# A nanobody against a bacterial polyketide cyclase

The target is a bacterial polyketide cyclase: MATLRREIPVAAGAASVWQKLRDFGAVHTKVAPGFLTDLKMDKGDRILTFFNGMVARERLVTSDDETCRLVYSVVEGQASHYNAAVQVFPEGDGSRMVWTIDLLPNELAPAIGGMMDEAVKVMRKVLAE

The starting nanobody, numbered sequentially along its chain: DVQLVESGGGLVQPGGSLRLSCAASGFTSSIKIMGWFRQAPGKEREFIGAILVDLDVRFYAVSEWGRFTISRDNSKNTLYLQMNSLRPEDTAVYYCAAHTRRVLKFRNDFDYWGQGTLVTVSS

Predicted starting complex, target first:
Amino acid sequence: MATLRREIPVAAGAASVWQKLRDFGAVHTKVAPGFLTDLKMDKGDRILTFFNGMVARERLVTSDDETCRLVYSVVEGQASHYNAAVQVFPEGDGSRMVWTIDLLPNELAPAIGGMMDEAVKVMRKVLAE
Amino acid sequence: DVQLVESGGGLVQPGGSLRLSCAASGFTSSIKIMGWFRQAPGKEREFIGAILVDLDVRFYAVSEWGRFTISRDNSKNTLYLQMNSLRPEDTAVYYCAAHTRRVLKFRNDFDYWGQGTLVTVSS
Repeated sequence: MATLRREIPVAAGAASVWQKLRDFGAVHTKVAPGFLTDLKMDKGDRILTFFNGMVARERLVTSDDETCRLVYSVVEGQASHYNAAVQVFPEGDGSRMVWTIDLLPNELAPAIGGMMDEAVKVMRKVLAE
Repeated sequence: DVQLVESGGGLVQPGGSLRLSCAASGFTSSIKIMGWFRQAPGKEREFIGAILVDLDVRFYAVSEWGRFTISRDNSKNTLYLQMNSLRPEDTAVYYCAAHTRRVLKFRNDFDYWGQGTLVTVSS
């Protein structure tokens, strides 16, 4: 049973960060451009292409403007369970973004955690612009 | 045109560590992705990992997250592969590769390849 969690300080206000995150079909341009290279919407899911050619299908679970919380699941792939939540909190002059992934099987946790760490490098920079 | 030269291979005991280097020369400003592969005797060439140069973003084959680390020295146009906790099944020729596009269509879709460096893990 694997839970991955990252707390990411962002040098931009929570409202600004949330506006980028809530745009579900624009993650490849507004959140992680270059790390993500393409996006197609299909029946409400986002189909993402990564710079390494990997493709993932992500299904929106909830988007809550009041709490600045986005929940999505990754469907179709190696994981039998994959739920992710991203929530933005005000913090000083900027914000703190909390990214949590609950996944099975446990063996995927090192790879997914490594990918999260690499994505954070891009997201911190882009979300602060 | 880009040339890649691997070095640092050799004989190492099980449990040991080794750092491979790949020196890039020629038109190195064209390189967008660099990666490492290996090929054991009688097996197909195996992807280890890669780095997207401009963003300093890495990814590895799922089985290789943890033991192997890719890094790059920007000032020397040199890619490194740090290998820890080596096992006899890690014995292979290790290849450096470079790609001039920001997107790989296939995991073996690299424009340039080095000649390889042999790593032998045995007691």

All structures and outcomes here are model predictions, and none has been tested by experiment.

## The CDR2 side of the interface

Trial 1 makes the replacement V57K in the binder's CDR2. In summary, it is a large predicted setback. V57 rests against target F35, F51 and E118, whereas the lysine variant has no reliably modelled binding position. A long, charged side chain probably fits poorly beside two aromatic rings, even with a glutamate nearby. The starting design remains the baseline, the best design so far.

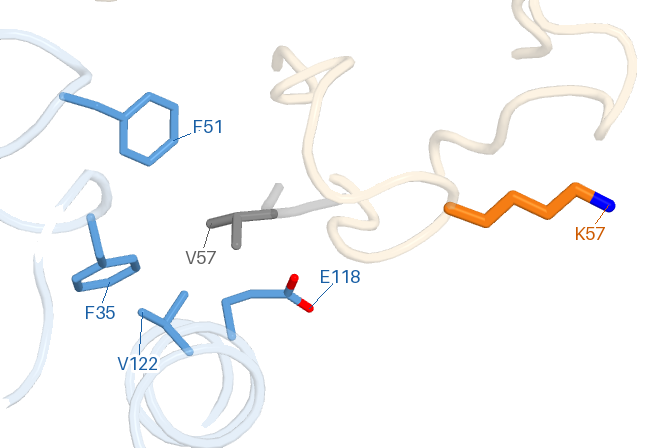
V57K overlaid on the baseline pose near target F35, F51, E118 and V122, with the old side chain gray, the new one orange and target residues blue. Here and below, any dashes link polar atoms that lie close in one sampled model; the discussion ignores those that don't recur across predictions.

Trial 2 tests R58K, one position along, and the predicted call is no difference. Lysine keeps the backbone hydrogen bond and packing with target E118, and still lies near the like charge of target K121. Arginine's salt bridge to E118 is lost, which suggests that it adds little. The baseline keeps R58.

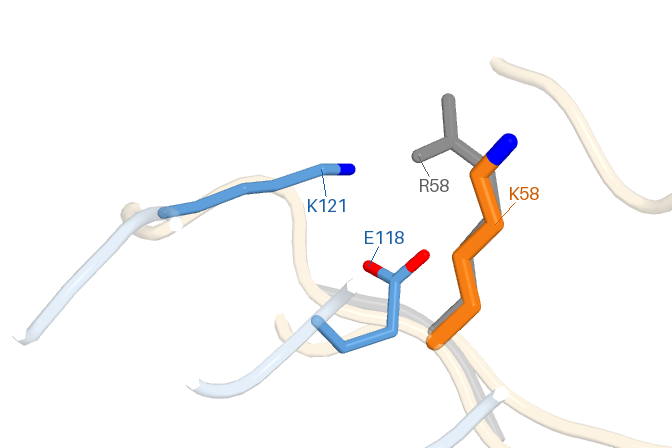
R58K beside target E118 and K121.

Trial 3 introduces L55Y in CDR2. Carrying it, the modelled complex appears far less stable than the baseline. Leucine lies against target G34 and V122, and with tyrosine no dependable complex emerges. Packing on a glycine means approaching the target's backbone closely, which may leave no room for a rigid ring. L55 stays.

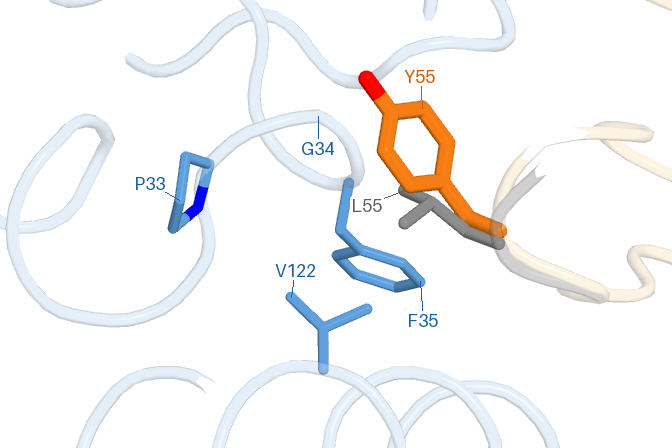
L55Y overlaid on the baseline pose, with target P33, G34, F35 and V122.

Trial 4 makes the CDR2 replacement D56H, which amounts to a large predicted setback. D56 forms a backbone hydrogen bond to target K121, while the histidine variant cannot be placed with confidence. That bond alone does not explain the preference, but a small, negative side chain may suit the nearby lysine or support the loop's turn. D56 is retained.

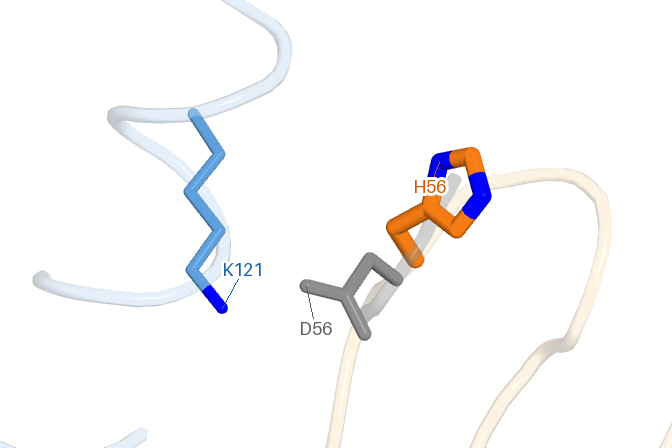
D56H overlaid on the baseline pose beside target K121.

Trial 5 tests R58H, and the computed call is no difference. Histidine preserves the backbone hydrogen bond and packing with target E118, trades the salt bridge for a further hydrogen bond, and removes the like charge near target K121. Three side chains now perform alike here, so the backbone bond they share plausibly matters more than charge. The baseline is unchanged.

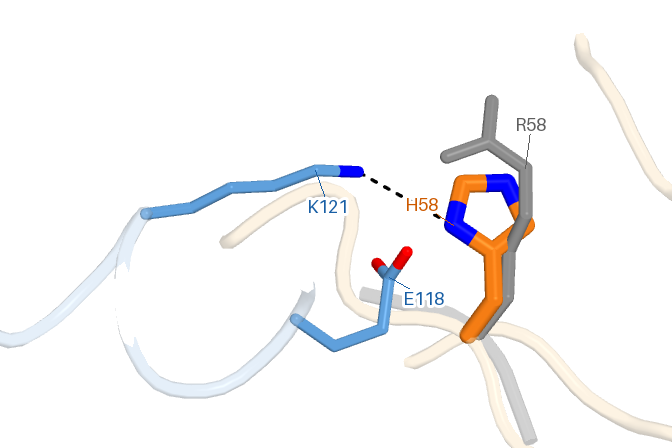
R58H with target E118 and K121.

Trial 6 combines I33F in CDR1 with L55V in CDR2. With both, the predicted complex appears much less stable than the baseline. I33 only grazes target F51, and L55 meets target G34 and V122; the variant's position is uncertain. Phenylalanine may crowd the interface, or the shorter valine may fall short of leucine's contacts, but the effects cannot be separated. Neither is kept.

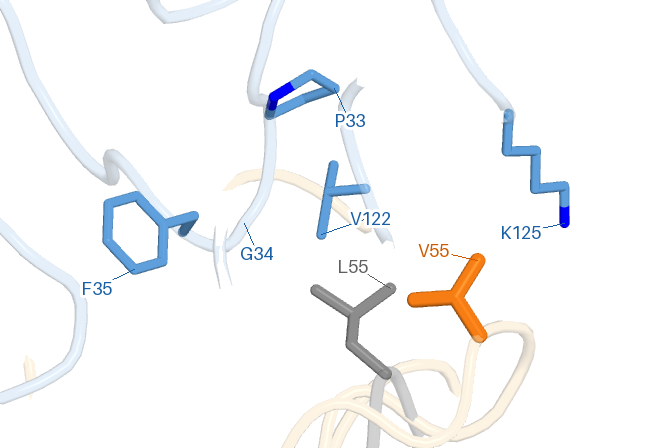
L55V near target P33, G34, F35, V122 and K125.

## CDR3, CDR2 and the target's F50–M54 stretch

Trial 7 pairs F106R and R107P in CDR3. The summary for this pair is a large predicted improvement. Neither original residue touches the target steadily, but P107 now sits against target G53 and M54, and R106 brushes target N52 and G53. Elsewhere, binder I33, V57 and F59 gain packing with target F51, K121 and F50, respectively, while target E118 loses its packing with V57 and its salt bridge with R58.

Proline offers a compact nonpolar ring and restricts the backbone, so it may both cover this surface and steady the loop, although its share of the gain is not isolated. Both replacements enter the baseline.

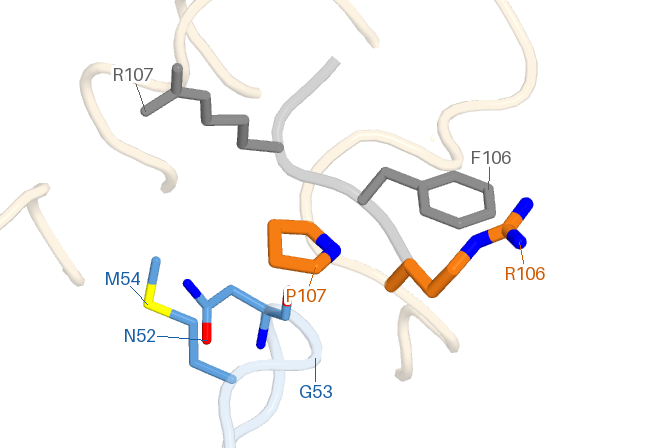
F106R and R107P with target N52, G53 and M54.

Trial 8 shortens a CDR2 side chain with L52A, and the prediction calls it better. Leucine contacts target G34 and F51, whereas alanine retains only F51. The contacts alone do not explain the gain; possibly the larger residue crowds this spot, and a methyl group lets its neighbours settle. A52 is carried forward.

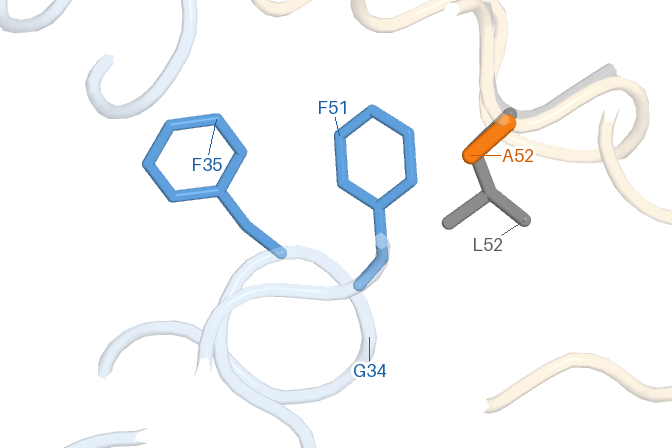
L52A near target G34, F35 and F51.

Trial 9 brings I51W and L55S into CDR2. Carrying them, the complex is predicted to be far less stable than the baseline. Binder I51 scarcely reaches target F51, and L55 now rests on target G34. The variant has no trustworthy placement. Tryptophan's bulk could distort the loop's base, and serine gives up leucine's nonpolar surface, so either could be responsible. Both are dropped.

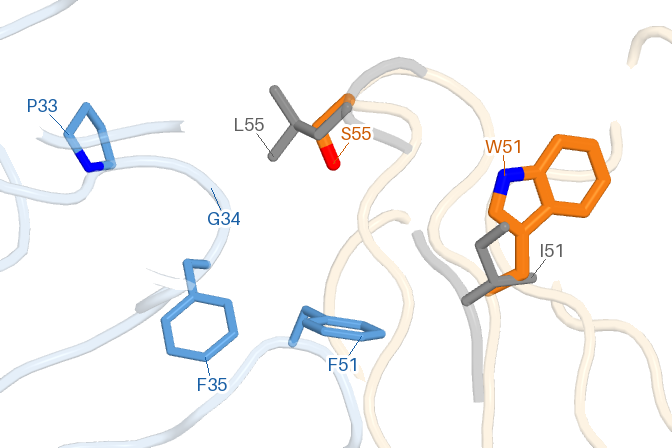
I51W and L55S overlaid on the baseline pose, with target P33, G34, F35 and F51.

Trial 10 joins L55Y to L104S in CDR3, in sum a large computed setback. In the baseline, L55 covers target G34, while L104 lies against target N52 and forms a backbone-to-backbone hydrogen bond with target F51. The model finds no convincing arrangement for the variant. Since L55Y alone is already damaging in trial 3, this says little about serine at 104. The baseline stands.

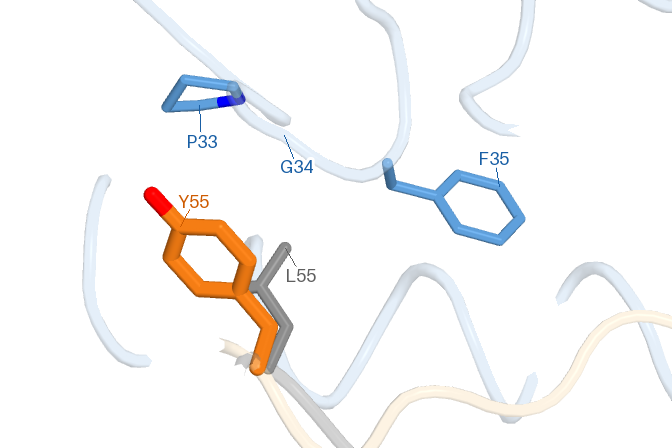
L55Y overlaid on the baseline pose beside target P33, G34 and F35.

Trial 11 repeats R58K on the current baseline, and the predicted call is no difference. Both residues make the backbone hydrogen bond to target E118 and sit near the positive target K121. The binder's framework residue V62 gains contact with target Q78, without evident benefit. Position 58 again looks tolerant, and arginine stays.

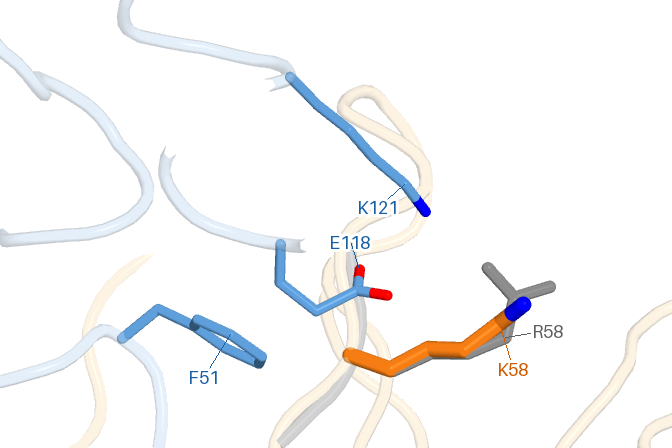
R58K with target F51, E118 and K121.

Trial 12 combines F59W in CDR2 with R106L in CDR3. With this pair, the modelled complex appears far less stable than the baseline. F59 nestles among target F50, F51, N52, M54 and M115, while R106 only skims target N52 and G53. No reliable geometry is obtained for the variant. An indole may be too large for the aromatic and methionine-lined space around F59, though R106L could also contribute. Neither is adopted.

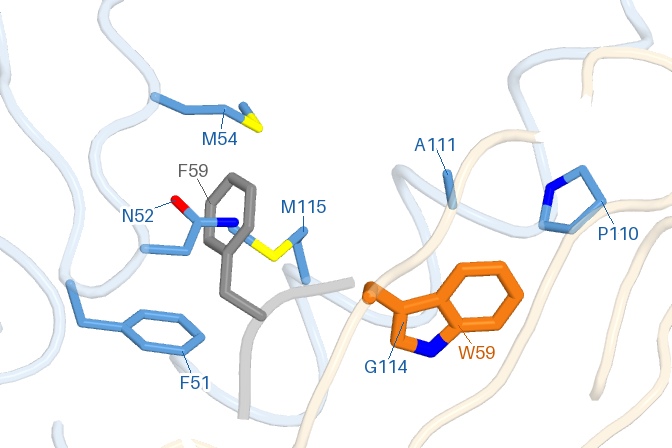
F59W among target F51, N52, M54, P110, A111, G114 and M115.

Trial 13 makes I51V and V57S in CDR2, which add up to a large predicted setback. Binder I51 has only marginal contact with target F51, but V57 fits against target F35, F51 and K121. How the variant would sit is unresolved. Together with V57K, this suggests that position 57 needs a nonpolar side chain, although I51V may share the blame. The baseline keeps both original residues.

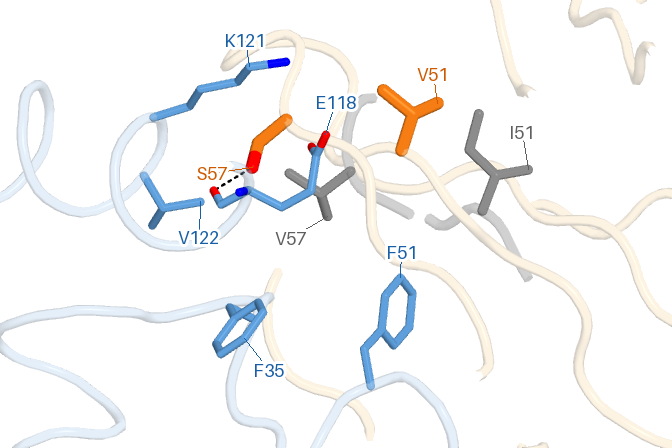
I51V and V57S overlaid on the baseline pose, with target F35, F51, E118, K121 and V122.

## Around target T37, F51 and N52

Trial 14 pairs I33V in CDR1 with A50S in CDR2, and the model's call is no difference. Valine maintains isoleucine's packing on target F51. Serine turns alanine's faint contact with target F51 and N52 into a hydrogen bond to N52. Binder V57 regains target E118, but L104 loses its backbone bond to target F51. These gains and losses may cancel, and the pair is not retained.

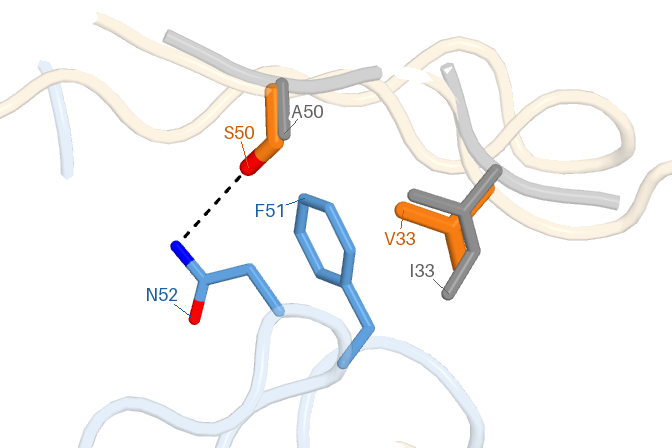
I33V and A50S beside target F51 and N52.

Trial 15 introduces R102I in CDR3. Carrying it, the predicted complex appears about as stable as the baseline. Arginine lightly touches target T37 and F51, and isoleucine just reaches T37. Binder F47, in the framework, picks up target N52, while the backbone bond from L104 to target F51 disappears. Position 102 seems too peripheral for added hydrophobicity to help, and R102 remains.

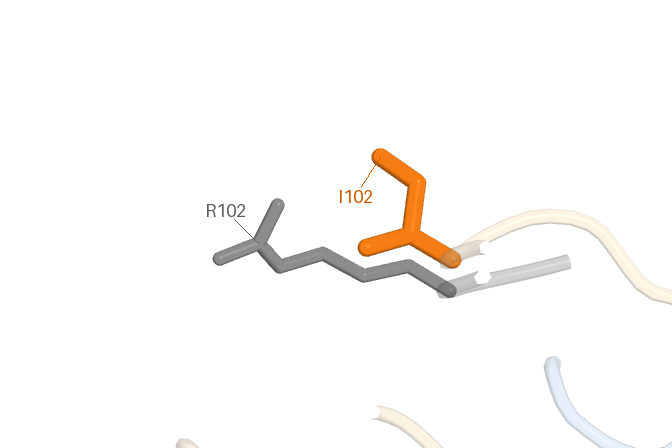
R102I, with no target residue close enough to be drawn.

Trial 16 tests A52F in CDR2. The summary is a large predicted setback. Alanine tucks against target F51, whereas the phenylalanine variant cannot be positioned reliably. Alanine outranks both leucine and phenylalanine here, which points to limited space, even with an aromatic partner close by. A52 stays.

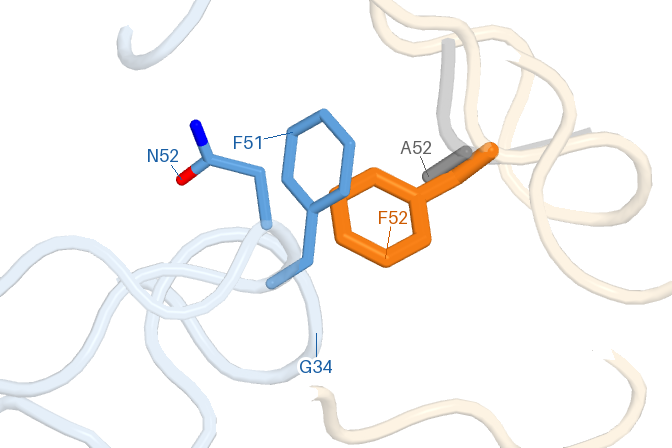
A52F overlaid on the baseline pose near target G34, F51 and N52.

Trial 17 combines V53L in CDR2 with V103G in CDR3, and the computed call is better. Binder position 53 has no steady target contact before or after. V103 presses on target T37, while glycine only grazes target T37 and F51. Elsewhere, binder F47 gains packing with target N52, and A50 with target F51. Removing the branched side chain may let the surfaces settle together, or L53 may influence CDR2 indirectly; neither is tested alone. Both join the baseline.

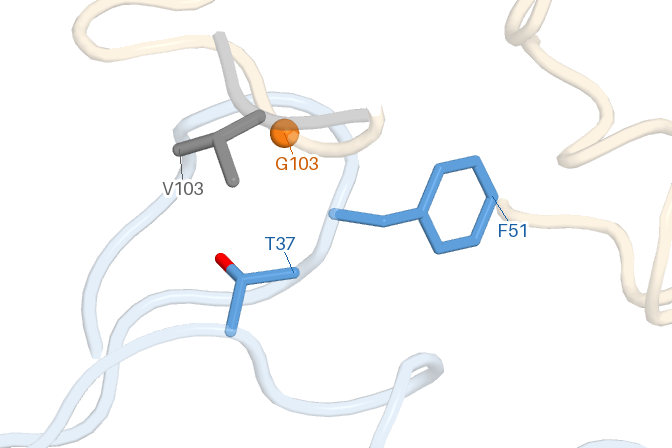
V103G with target T37 and F51.

Trial 18 makes I51L and D56N in CDR2. With them, the modelled complex appears far less stable than the baseline. Binder position 51 still just meets target F51, and N56 keeps the backbone hydrogen bond to target K121. The framework residue W65 loses its packing with target E118, which hardly explains so large a drop. Like D56H, D56N removes a negative charge near target K121, a possible common cause, but I51L cannot be excluded. Neither is kept.

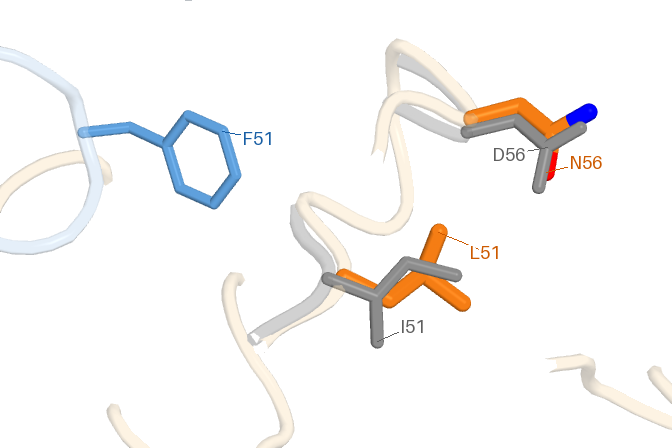
I51L and D56N, with target F51.

## The interface as a whole

The best design overall comes from trial 17. It carries L52A, V53L, V103G, F106R and R107P, is predicted to be far better than the start, and has a confidently modelled interface.

Its sequence is: DVQLVESGGGLVQPGGSLRLSCAASGFTSSIKIMGWFRQAPGKEREFIGAIALDLDVRFYAVSEWGRFTISRDNSKNTLYLQMNSLRPEDTAVYYCAAHTRRGLKRPNDFDYWGQGTLVTVSS

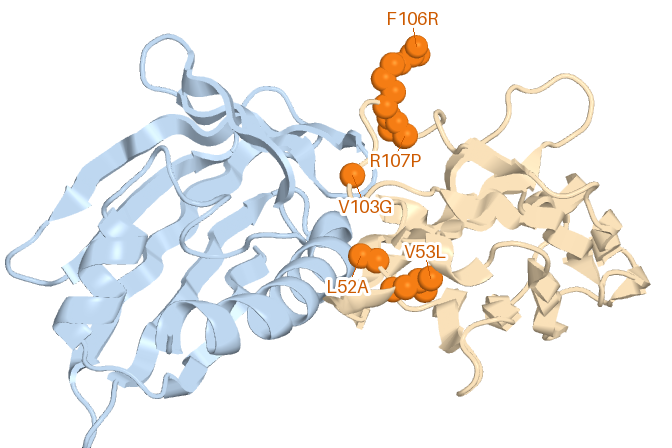
The whole final complex, with the target pale blue, the binder pale orange and side chains that differ from the start as orange spheres.

The predictions favor a binder that surrounds target F51 with closely fitting nonpolar groups, supplied here by I33, A50, A52, V57 and F59. Binder position 52 does best when small, and 57 as a compact hydrophobe that also meets target F35. Phenylalanine at 59 reaches on to target M54 and M115, and leucine at 55 covers target G34. From the framework, W65 spreads over the target helix at P110, A111, G114, M115 and E118, with V62 against target Q78 and A111.

In CDR3, the favored combination includes R106 with P107, the proline resting on target G53 and M54, and G103, which arrives together with L53 in CDR2. Backbone hydrogen bonds link binder D56, R58 and L104 to target K121, E118 and F51, respectively. Aspartate is preferred at 56, while 58 accepts arginine, lysine or histidine without needing a salt bridge.

The predictions argue against bulk at binder position 52, tyrosine at 55, histidine at 56 and lysine at 57. On the weaker evidence of paired replacements, they also discourage shrinking L55, placing asparagine at 56 or serine at 57, enlarging F59 and altering I51.